Scientist: The target is a bacterial acyl carrier protein, which ferries growing fatty acid chains between enzymes.

The target sequence is MNKKVEELIRIVLENRGKRSDIPIHSESHLRDDLGMDSLDLAELTVRIEAEYDVDVFADGIVSTVGEIEKKLS

Our starting design, a 90-residue minibinder, is SALDLAIGYMNRIAAAPNLFEGARKAIEELKEEIKAAGVEGGEVYLAKADETEEANAKLDPDDPDNSDEMTLPIANLLLVVYRLRKKASQ

Here is the predicted structure of the unmutated complex.
């Protein structure tokens, strides 16, 4: 599990006033398990770009944390 | 910072009456900002803004499934803001 990606997800959730003390795993679905909506995912994308210089949605939307981690590896 | 400015655009979208109207206004503002800045290569940023505008215009704001389809248009919009401001700060 990538700790920086986990940190960024929790930041986005906190910024929206959502519950951020939830389990986050590589298998977690961004929408269904973590409750991220379109604005949350867009914010997450730009925060990842700021951290890694990578657009994780460049090839299309991904659904899970593990898919994000794969694009950063 | 460039990230703070991109988050500012996202916050304005979130505060709008609905996601689609917020995105539409944000795109319009971004296009004006790119033109006013006159940055070299600004045509690339304008093309991205136009793509985002076209994608947003194709979606029915009353269809709840379409809010999920706004992820890429909004993400692309925020990335343009971020990249434009990061370049300007160099």
């Amino acid at each position: 599990m990538n700790k920086k990606v986990e940190e960024l997800i929790r930041i986005v959730l906190e910024n929206r006033g959502k519950r951020s003390d939830i389990p986050i795993h590589s298998e977690s679905h961004l929408r269904d398990d973590l409750g991220m909506d379109s604005l949350d995912l867009a914010e997450l994308t730009v925060r990842i770009e700021a951290e890694y210089d990578v657009d994780v949605f460049a090839d299309g939307i991904v659904s899970t944390v593990g898919e994000i981690e794969k694009k950063l590896s | 910072s460039a990230l703070d400015l991109a988050i500012g655009y996202m916050n304005r979208i979130a505060a709008a009456p609905n996601l689609f109207e917020g995105a539409r206004k944000a795109i319009e503002e971004l296009k004006e900002e790119i033109k006013a800045a006159g940055v070299e290569g600004g045509e690339v940023y304008l093309a991205k803004a136009d793509e985002t505008e076209e994608a947003n215009a194709k979606l029915d704001p009353d269809d709840p499934d379409n809010s999920d389809e706004m992820t890429l248009p909004i993400a692309n919009l925020l990335l343009v803001v971020y990249r434009l401001r990061k370049k300007a700060s160099q």

Where does it sit?

Colleague: Mainly along the target's helical stretch from Ser38 to Ala50, where hydrophobic Leu39, Ala42 and Val46 lie beside acidic Glu43 and Glu49. The target's Arg16 and Arg31 and its loop residues Phe57 and Ile61 border the site. The binder uses helices 1 and 4, with a little of helix 2. All structures and mutation effects here are inferred by computation, not measured.

Scientist: The first trial is L19N, in the binder's helix 2. What happens?

Colleague: It comes out far behind in the prediction. Leu19 rests against the target's Leu39, whereas Asn19 finds no lasting partner, and binder Thr71 also loses touch with the target's Phe57 and Ile61. A small polar amide is probably a poor cover for an exposed leucine. The start remains the working design.

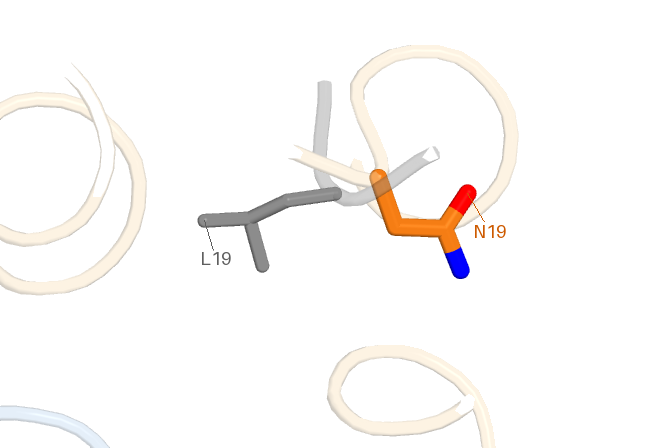
L19N, with the old binder overlaid on the new pose, the old side chain gray and the new orange; target residues, blue in these close-ups, are too distant to appear. These views use one predicted model apiece and draw its polar contacts as dashes; the text goes by what most predictions agree on, which may be fewer bonds.

Scientist: What about M10R, in helix 1?

Colleague: The modelled interaction gets stronger. Met10 touches the target's Arg16 and Glu43. Arg10 forms a salt bridge with Glu43 and lies against Leu39 and Arg16. Its charged tip and long hydrocarbon stem seem to suit this mixed patch, despite the like charge of Arg16. M10R enters the working design.

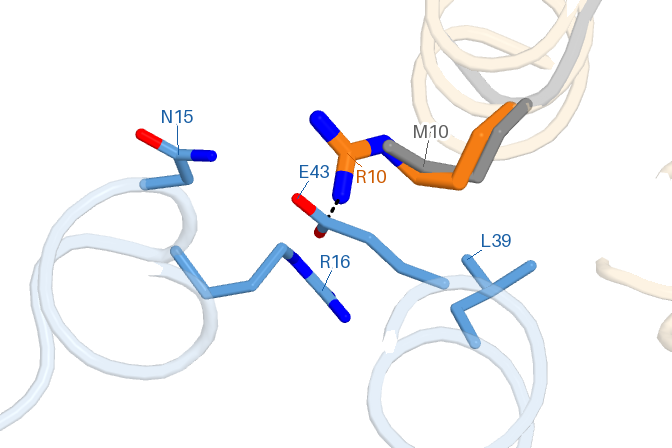
M10R with target residues Asn15, Arg16, Leu39 and Glu43.

Scientist: And R10L together with T71I, in helix 4?

Colleague: That pair is predicted to be deleterious. Leu10 still touches the target's Leu39 and Glu43 but cannot make the salt bridge. Ile71 lacks the hydroxyl of threonine, and it loses the hydrogen bonds to the target's Arg31 and Ser38, plus contact with Leu41 and Ile61. Either loss could be responsible, and neither mutation is kept.

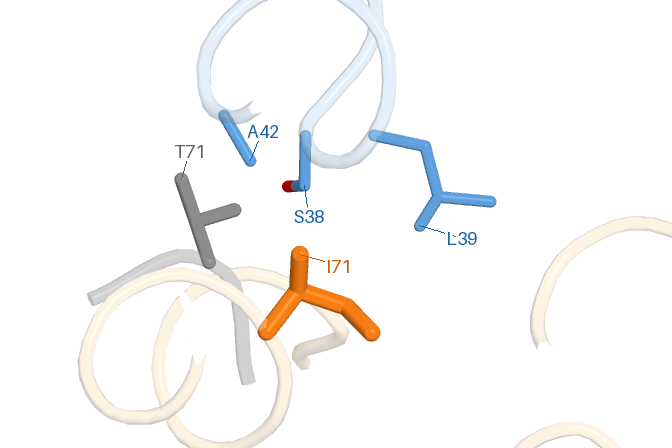
T71I with target residues Ser38, Leu39 and Ala42, the old binder overlaid on the new pose.

Scientist: How do A6H and I74A fare?

Colleague: The modelled interaction gets much weaker. Binder Ala6 only grazes the target's Val46, while the larger His6 presses against Ala42 and Val46. Ala74 gives up the hold that Ile74 has on the target's Leu39 and Ala42, and the pose shifts. Adding bulk in one place while hollowing out another may spoil the fit, so the working design stands.

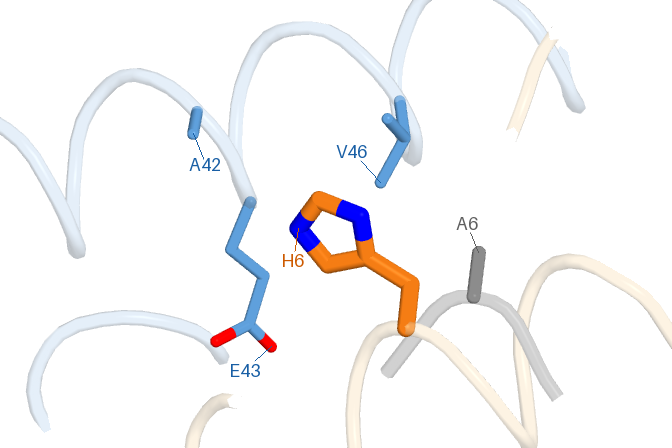
A6H with target residues Ala42, Glu43 and Val46.

Scientist: Suppose helix 1 takes R10D and I13V.

Colleague: The prediction puts that far behind, and both are dropped. Asp10 pairs with the target's Arg16 but brings negative charge next to Glu43, reversing the arrangement with arginine. Val13, like Ile13, touches the target's Leu39. The charge reversal is the likelier cause, though the shorter valine may contribute.

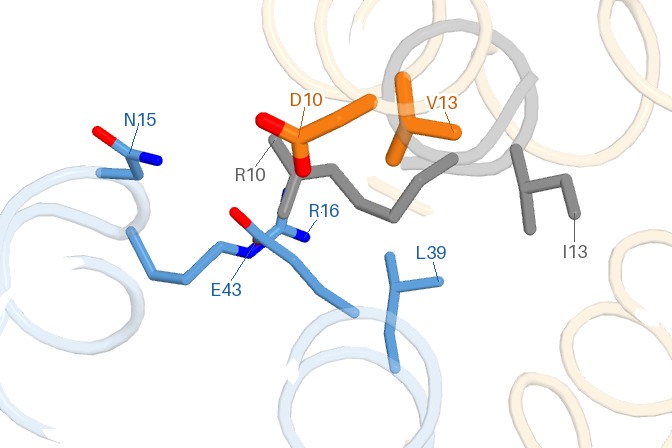
R10D and I13V with target residues Asn15, Arg16, Leu39 and Glu43.

Scientist: What does L79F do in helix 4?

Colleague: It is predicted to be strongly deleterious. Phe79 meets the same target residues as Leu79: Thr45, Val46, Glu49 and Asp55. Nearby, binder Ala75 loses Thr45 while Leu78 gains Val46. The rigid ring may fit poorly, but the contacts hardly explain so large a drop. Leucine stays.

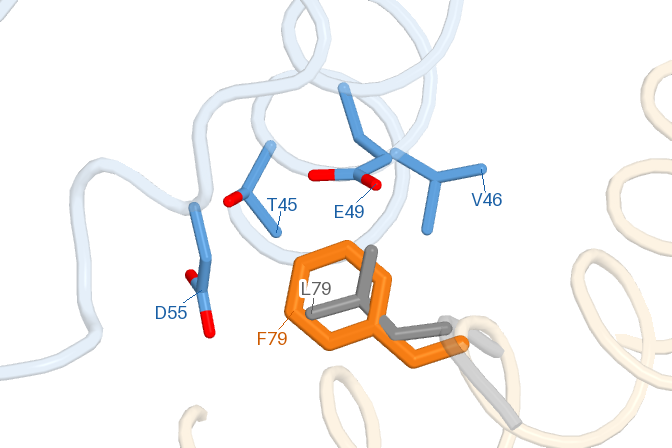
L79F with target residues Thr45, Val46, Glu49 and Asp55.

Scientist: Next is A37L in helix 2, with S67E in helix 4.

Colleague: This comes out ahead in the prediction, and both join the working design. Position 37 has no stable target contact before or after, and Glu67 keeps the backbone hydrogen bond that Ser67 makes to the target's Ser38. The gains lie nearby: binder Asp68 and Thr71 add backbone hydrogen bonds to the target's Arg31 and Ser38 respectively, and Thr71 regains Phe57. Helix 4 may sit better, though neither mutation can be credited alone.

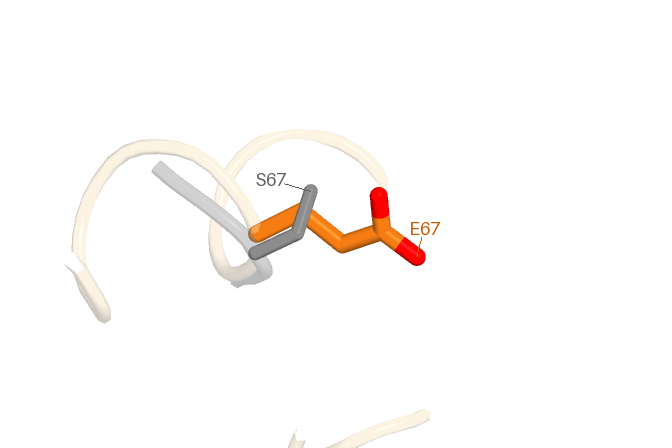
S67E, with no target residue near enough to be drawn.

Scientist: What follows from R10I and D68Y?

Colleague: A much weaker modelled interaction. Ile10 retains only a contact with the target's Glu43, without the salt bridge. Tyr68 leans on the target's Arg31 and Ile61 but forfeits the salt bridge and backbone hydrogen bond from Asp68 to Arg31. Uncharged contacts apparently cannot replace those charge pairs, and the mutations are discarded.

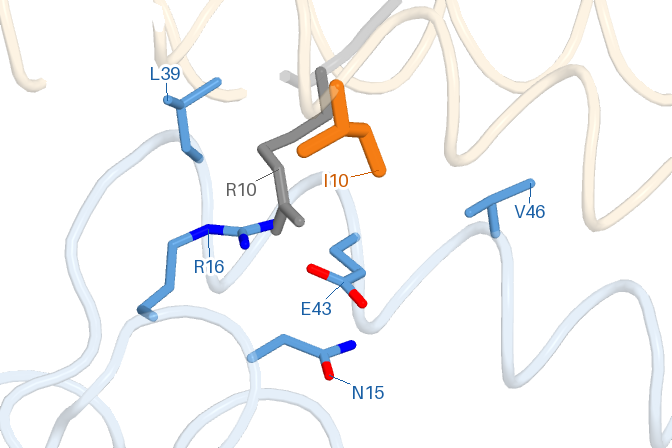
R10I with target residues Asn15, Arg16, Leu39, Glu43 and Val46.

Scientist: How about R12K in helix 1 and Y82F in helix 4?

Colleague: Together they are predicted to be neutral. Neither residue at binder position 12 engages the target, and Phe82 covers the target's Val46, Glu49 and Ala50 just as Tyr82 does. That suggests the hydroxyl is dispensable. With no gain, the working design is unchanged.

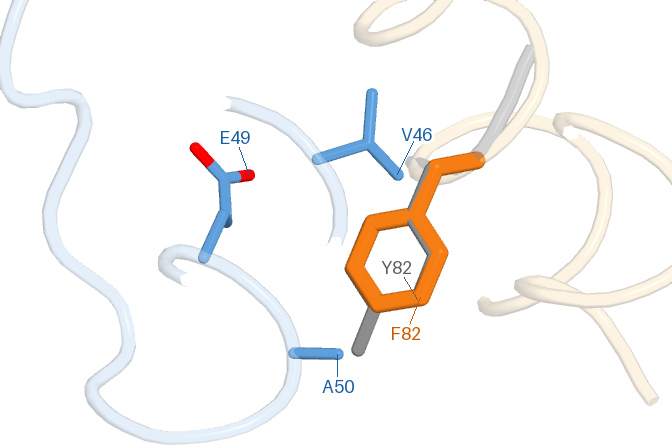
Y82F with target residues Val46, Glu49 and Ala50.

Scientist: And L19M with R83Y, in helix 4?

Colleague: They come out behind in the prediction. Met19 preserves the contact with the target's Leu39 and adds Ser38. Tyr83 trades the salt bridges from Arg83 to the target's Glu49 and Asp55 for hydrogen bonds to Glu49 and Asp53. This acidic corner may prefer a positive charge, although methionine could share the blame. Neither is carried forward.

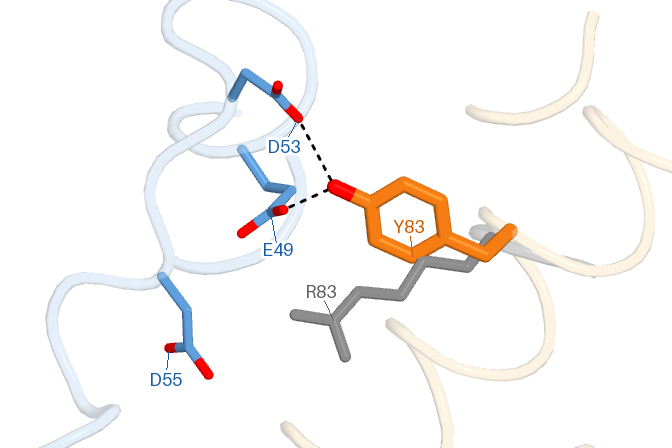
R83Y with target residues Glu49, Asp53 and Asp55.

Scientist: What is the outcome for A6K and L19Y?

Colleague: The modelled interaction weakens sharply, so both are set aside. The binder's placement becomes too uncertain to assign new contacts. Ala6 and Leu19 sit by the target's hydrophobic Val46 and Leu39 respectively, so a long charged lysine or a bulky tyrosine might disrupt the fit, but that is conjecture.

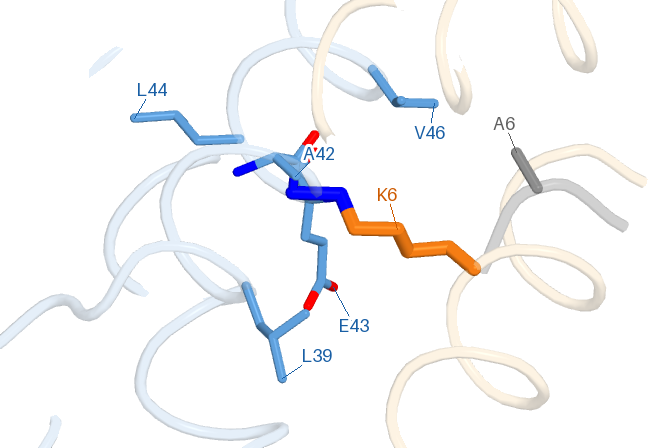
A6K with target residues Leu39, Ala42, Glu43, Leu44 and Val46.

Scientist: Take V44A in helix 3 and R85F in helix 4.

Colleague: The prediction comes out about level. Neither binder position makes lasting contact with the target, with the old side chains or the new, which probably explains it. The working design keeps Val44 and Arg85.

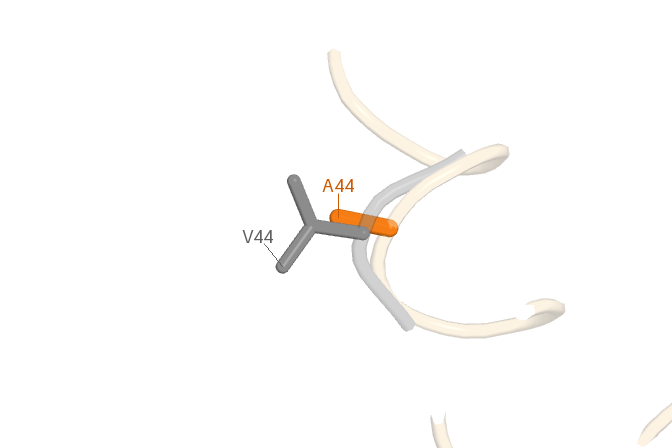
V44A, with no target residue close enough to show.

Scientist: Where do R10A and Y82M land?

Colleague: Behind the working design in the prediction, so it stays as it is. Ala10 only brushes the target's Arg16, Leu39 and Glu43, and the salt bridge disappears. Met82 keeps the tyrosine's target partners, Val46, Glu49 and Ala50. Binder Asn11 and Ala14 reach the target's Arg16, but Leu19 leaves Leu39. Losing the arginine is a plausible cause, though this trial does not isolate it.

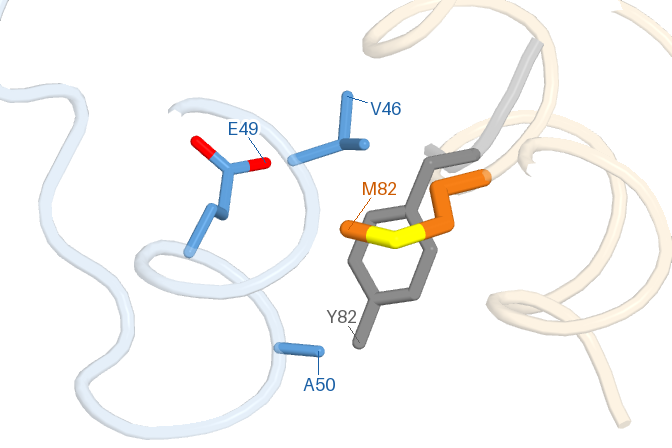
Y82M with target residues Val46, Glu49 and Ala50.

Scientist: What if helix 4 carries A75S and Y82E?

Colleague: The predicted effect is strongly deleterious. Ser75 touches the target's Ala42 and Thr45 as Ala75 does, but puts a hydroxyl into a close fit. Glu82 holds on to the target's Val46, loses Ala50 and sets its negative charge beside Glu49. Repulsion and added polarity could both cost something, and neither mutation is adopted.

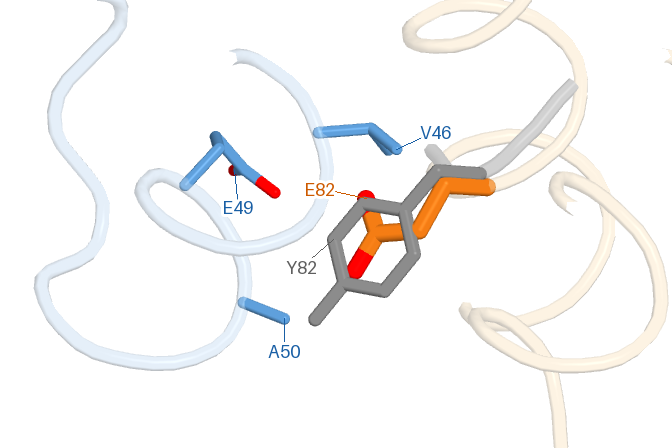
Y82E with target residues Val46, Glu49 and Ala50.

Scientist: How does R10P do alongside T71I?

Colleague: It falls far behind in the prediction and is not kept. Pro10 touches the target's Leu39 and Glu43 without a salt bridge, and proline tends to distort helices. Ile71 contacts the target's Ser38 and Leu39, giving up the threonine's hydrogen bonds and its reach to Leu41, Phe57 and Ile61. Binder Glu67 and Asp68 lose their backbone hydrogen bonds to the target too, so both helices may be affected.

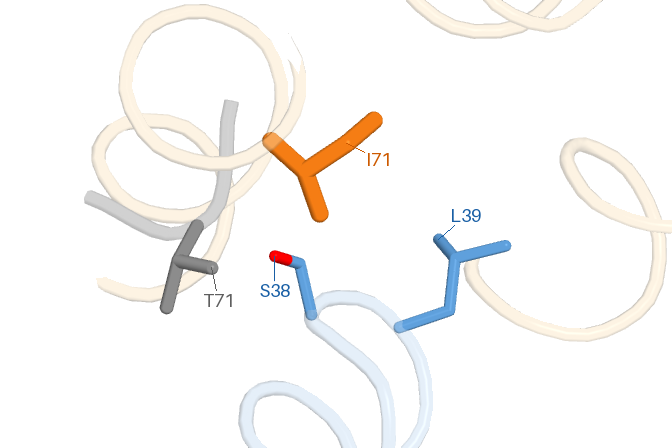
T71I with target residues Ser38 and Leu39, the old binder superimposed on the new pose.

Scientist: And R85F by itself?

Colleague: It is predicted to be neutral, as it is with V44A. Neither arginine nor phenylalanine at this binder position engages the target, so the working design does not change.

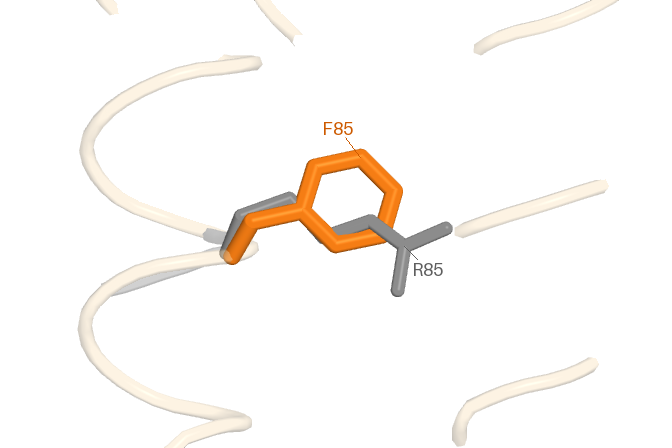
R85F, with no target residue within drawing range.

Scientist: Now I7V in helix 1, with P73V in helix 4?

Colleague: The modelled interaction strengthens, and the working design takes both. Val7 touches the target's Glu43 as Ile7 does, and position 73 stays clear of the target. Binder Glu67 gains a salt bridge to the target's Arg31 and Asp68 reaches Ile61, while the backbone hydrogen bonds from Asp68 and Thr71 go. Removing proline may let helix 4 settle differently, but the mutations' effects cannot be separated.

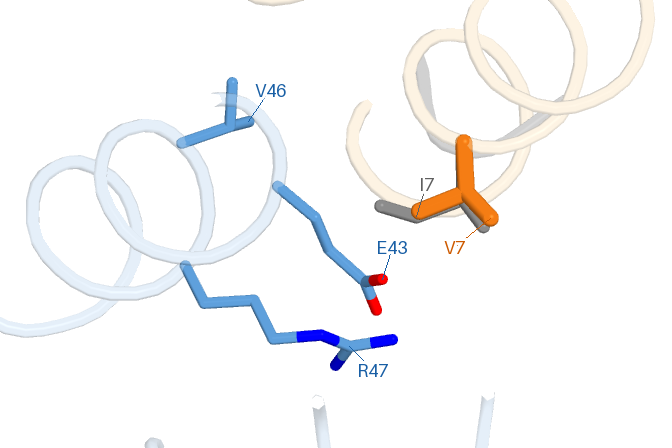
I7V with target residues Glu43, Val46 and Arg47.

Scientist: What about L3A in helix 1 and L78F in helix 4?

Colleague: They are predicted to be deleterious and are left out. Leu3 lies against the target's Val46 and Arg47, whereas Ala3 only skims Val46 and Ala50. Phe78 keeps the leucine's contacts with the target's Ala42 and Val46 and adds Glu43, and binder Asp4 gains a salt bridge to Arg47. Lost cover over Val46 or crowding by the ring may outweigh those gains.

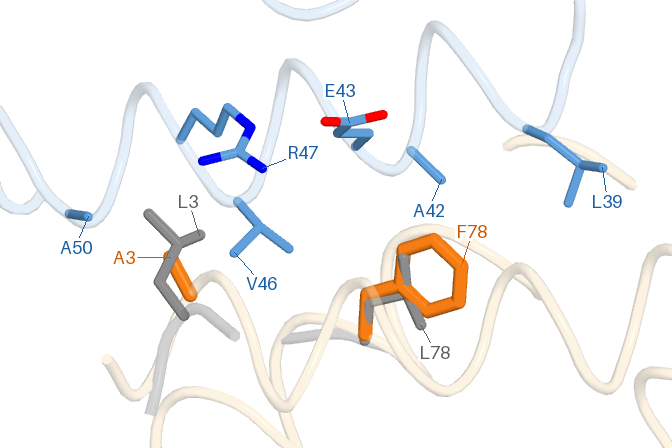
L78F and L3A with target residues Leu39, Ala42, Glu43, Val46, Arg47 and Ala50.

Scientist: Which design is best overall?

Colleague: The one carrying I7V, M10R, A37L, S67E and P73V. It comes out far ahead of the start in the prediction, with a confidently modelled interface.

Its sequence is SALDLAVGYRNRIAAAPNLFEGARKAIEELKEEIKALGVEGGEVYLAKADETEEANAKLDPDDPDNEDEMTLVIANLLLVVYRLRKKASQ

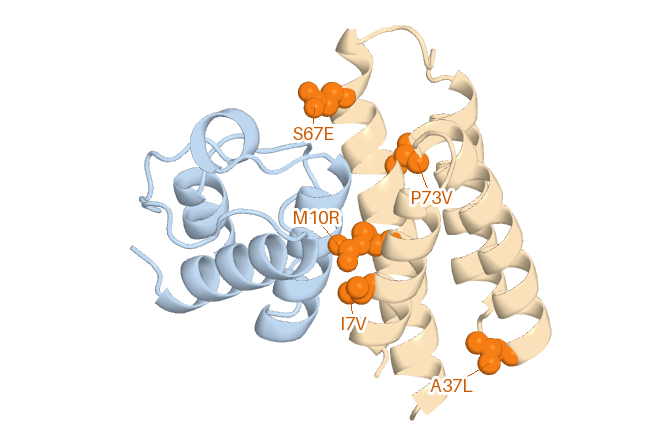
The final complex, with the target pale blue, the binder pale orange and side chains that differ from the start as orange spheres.

Scientist: So what does this target want from a binder?

Colleague: The predictions favor a closely fitted hydrophobic center with matched charges around it. Binder Ile13, Leu19 and Ile74 cover the target's Leu39, while Leu3, Ala75, Leu78 and Leu79 line the stretch from Ala42 to Val46. Position 82 accepts tyrosine or phenylalanine. Binder Thr71 supplies hydrogen bonds to the target's Arg31 and Ser38, and Leu72 meets Phe57 and Ile61. At the edges, the favored design sets Arg10 against the target's Glu43, Arg83 against Glu49, and Glu67 and Asp68 against Arg31.

The clearest things to avoid are asparagine at binder position 19 and phenylalanine at 79. With less certainty, since they come from paired mutations, the predictions also disfavor acids at 10 or 82, larger residues at 6, alanine at 3 or 74, and giving up the salt bridges or the hydroxyl of Thr71.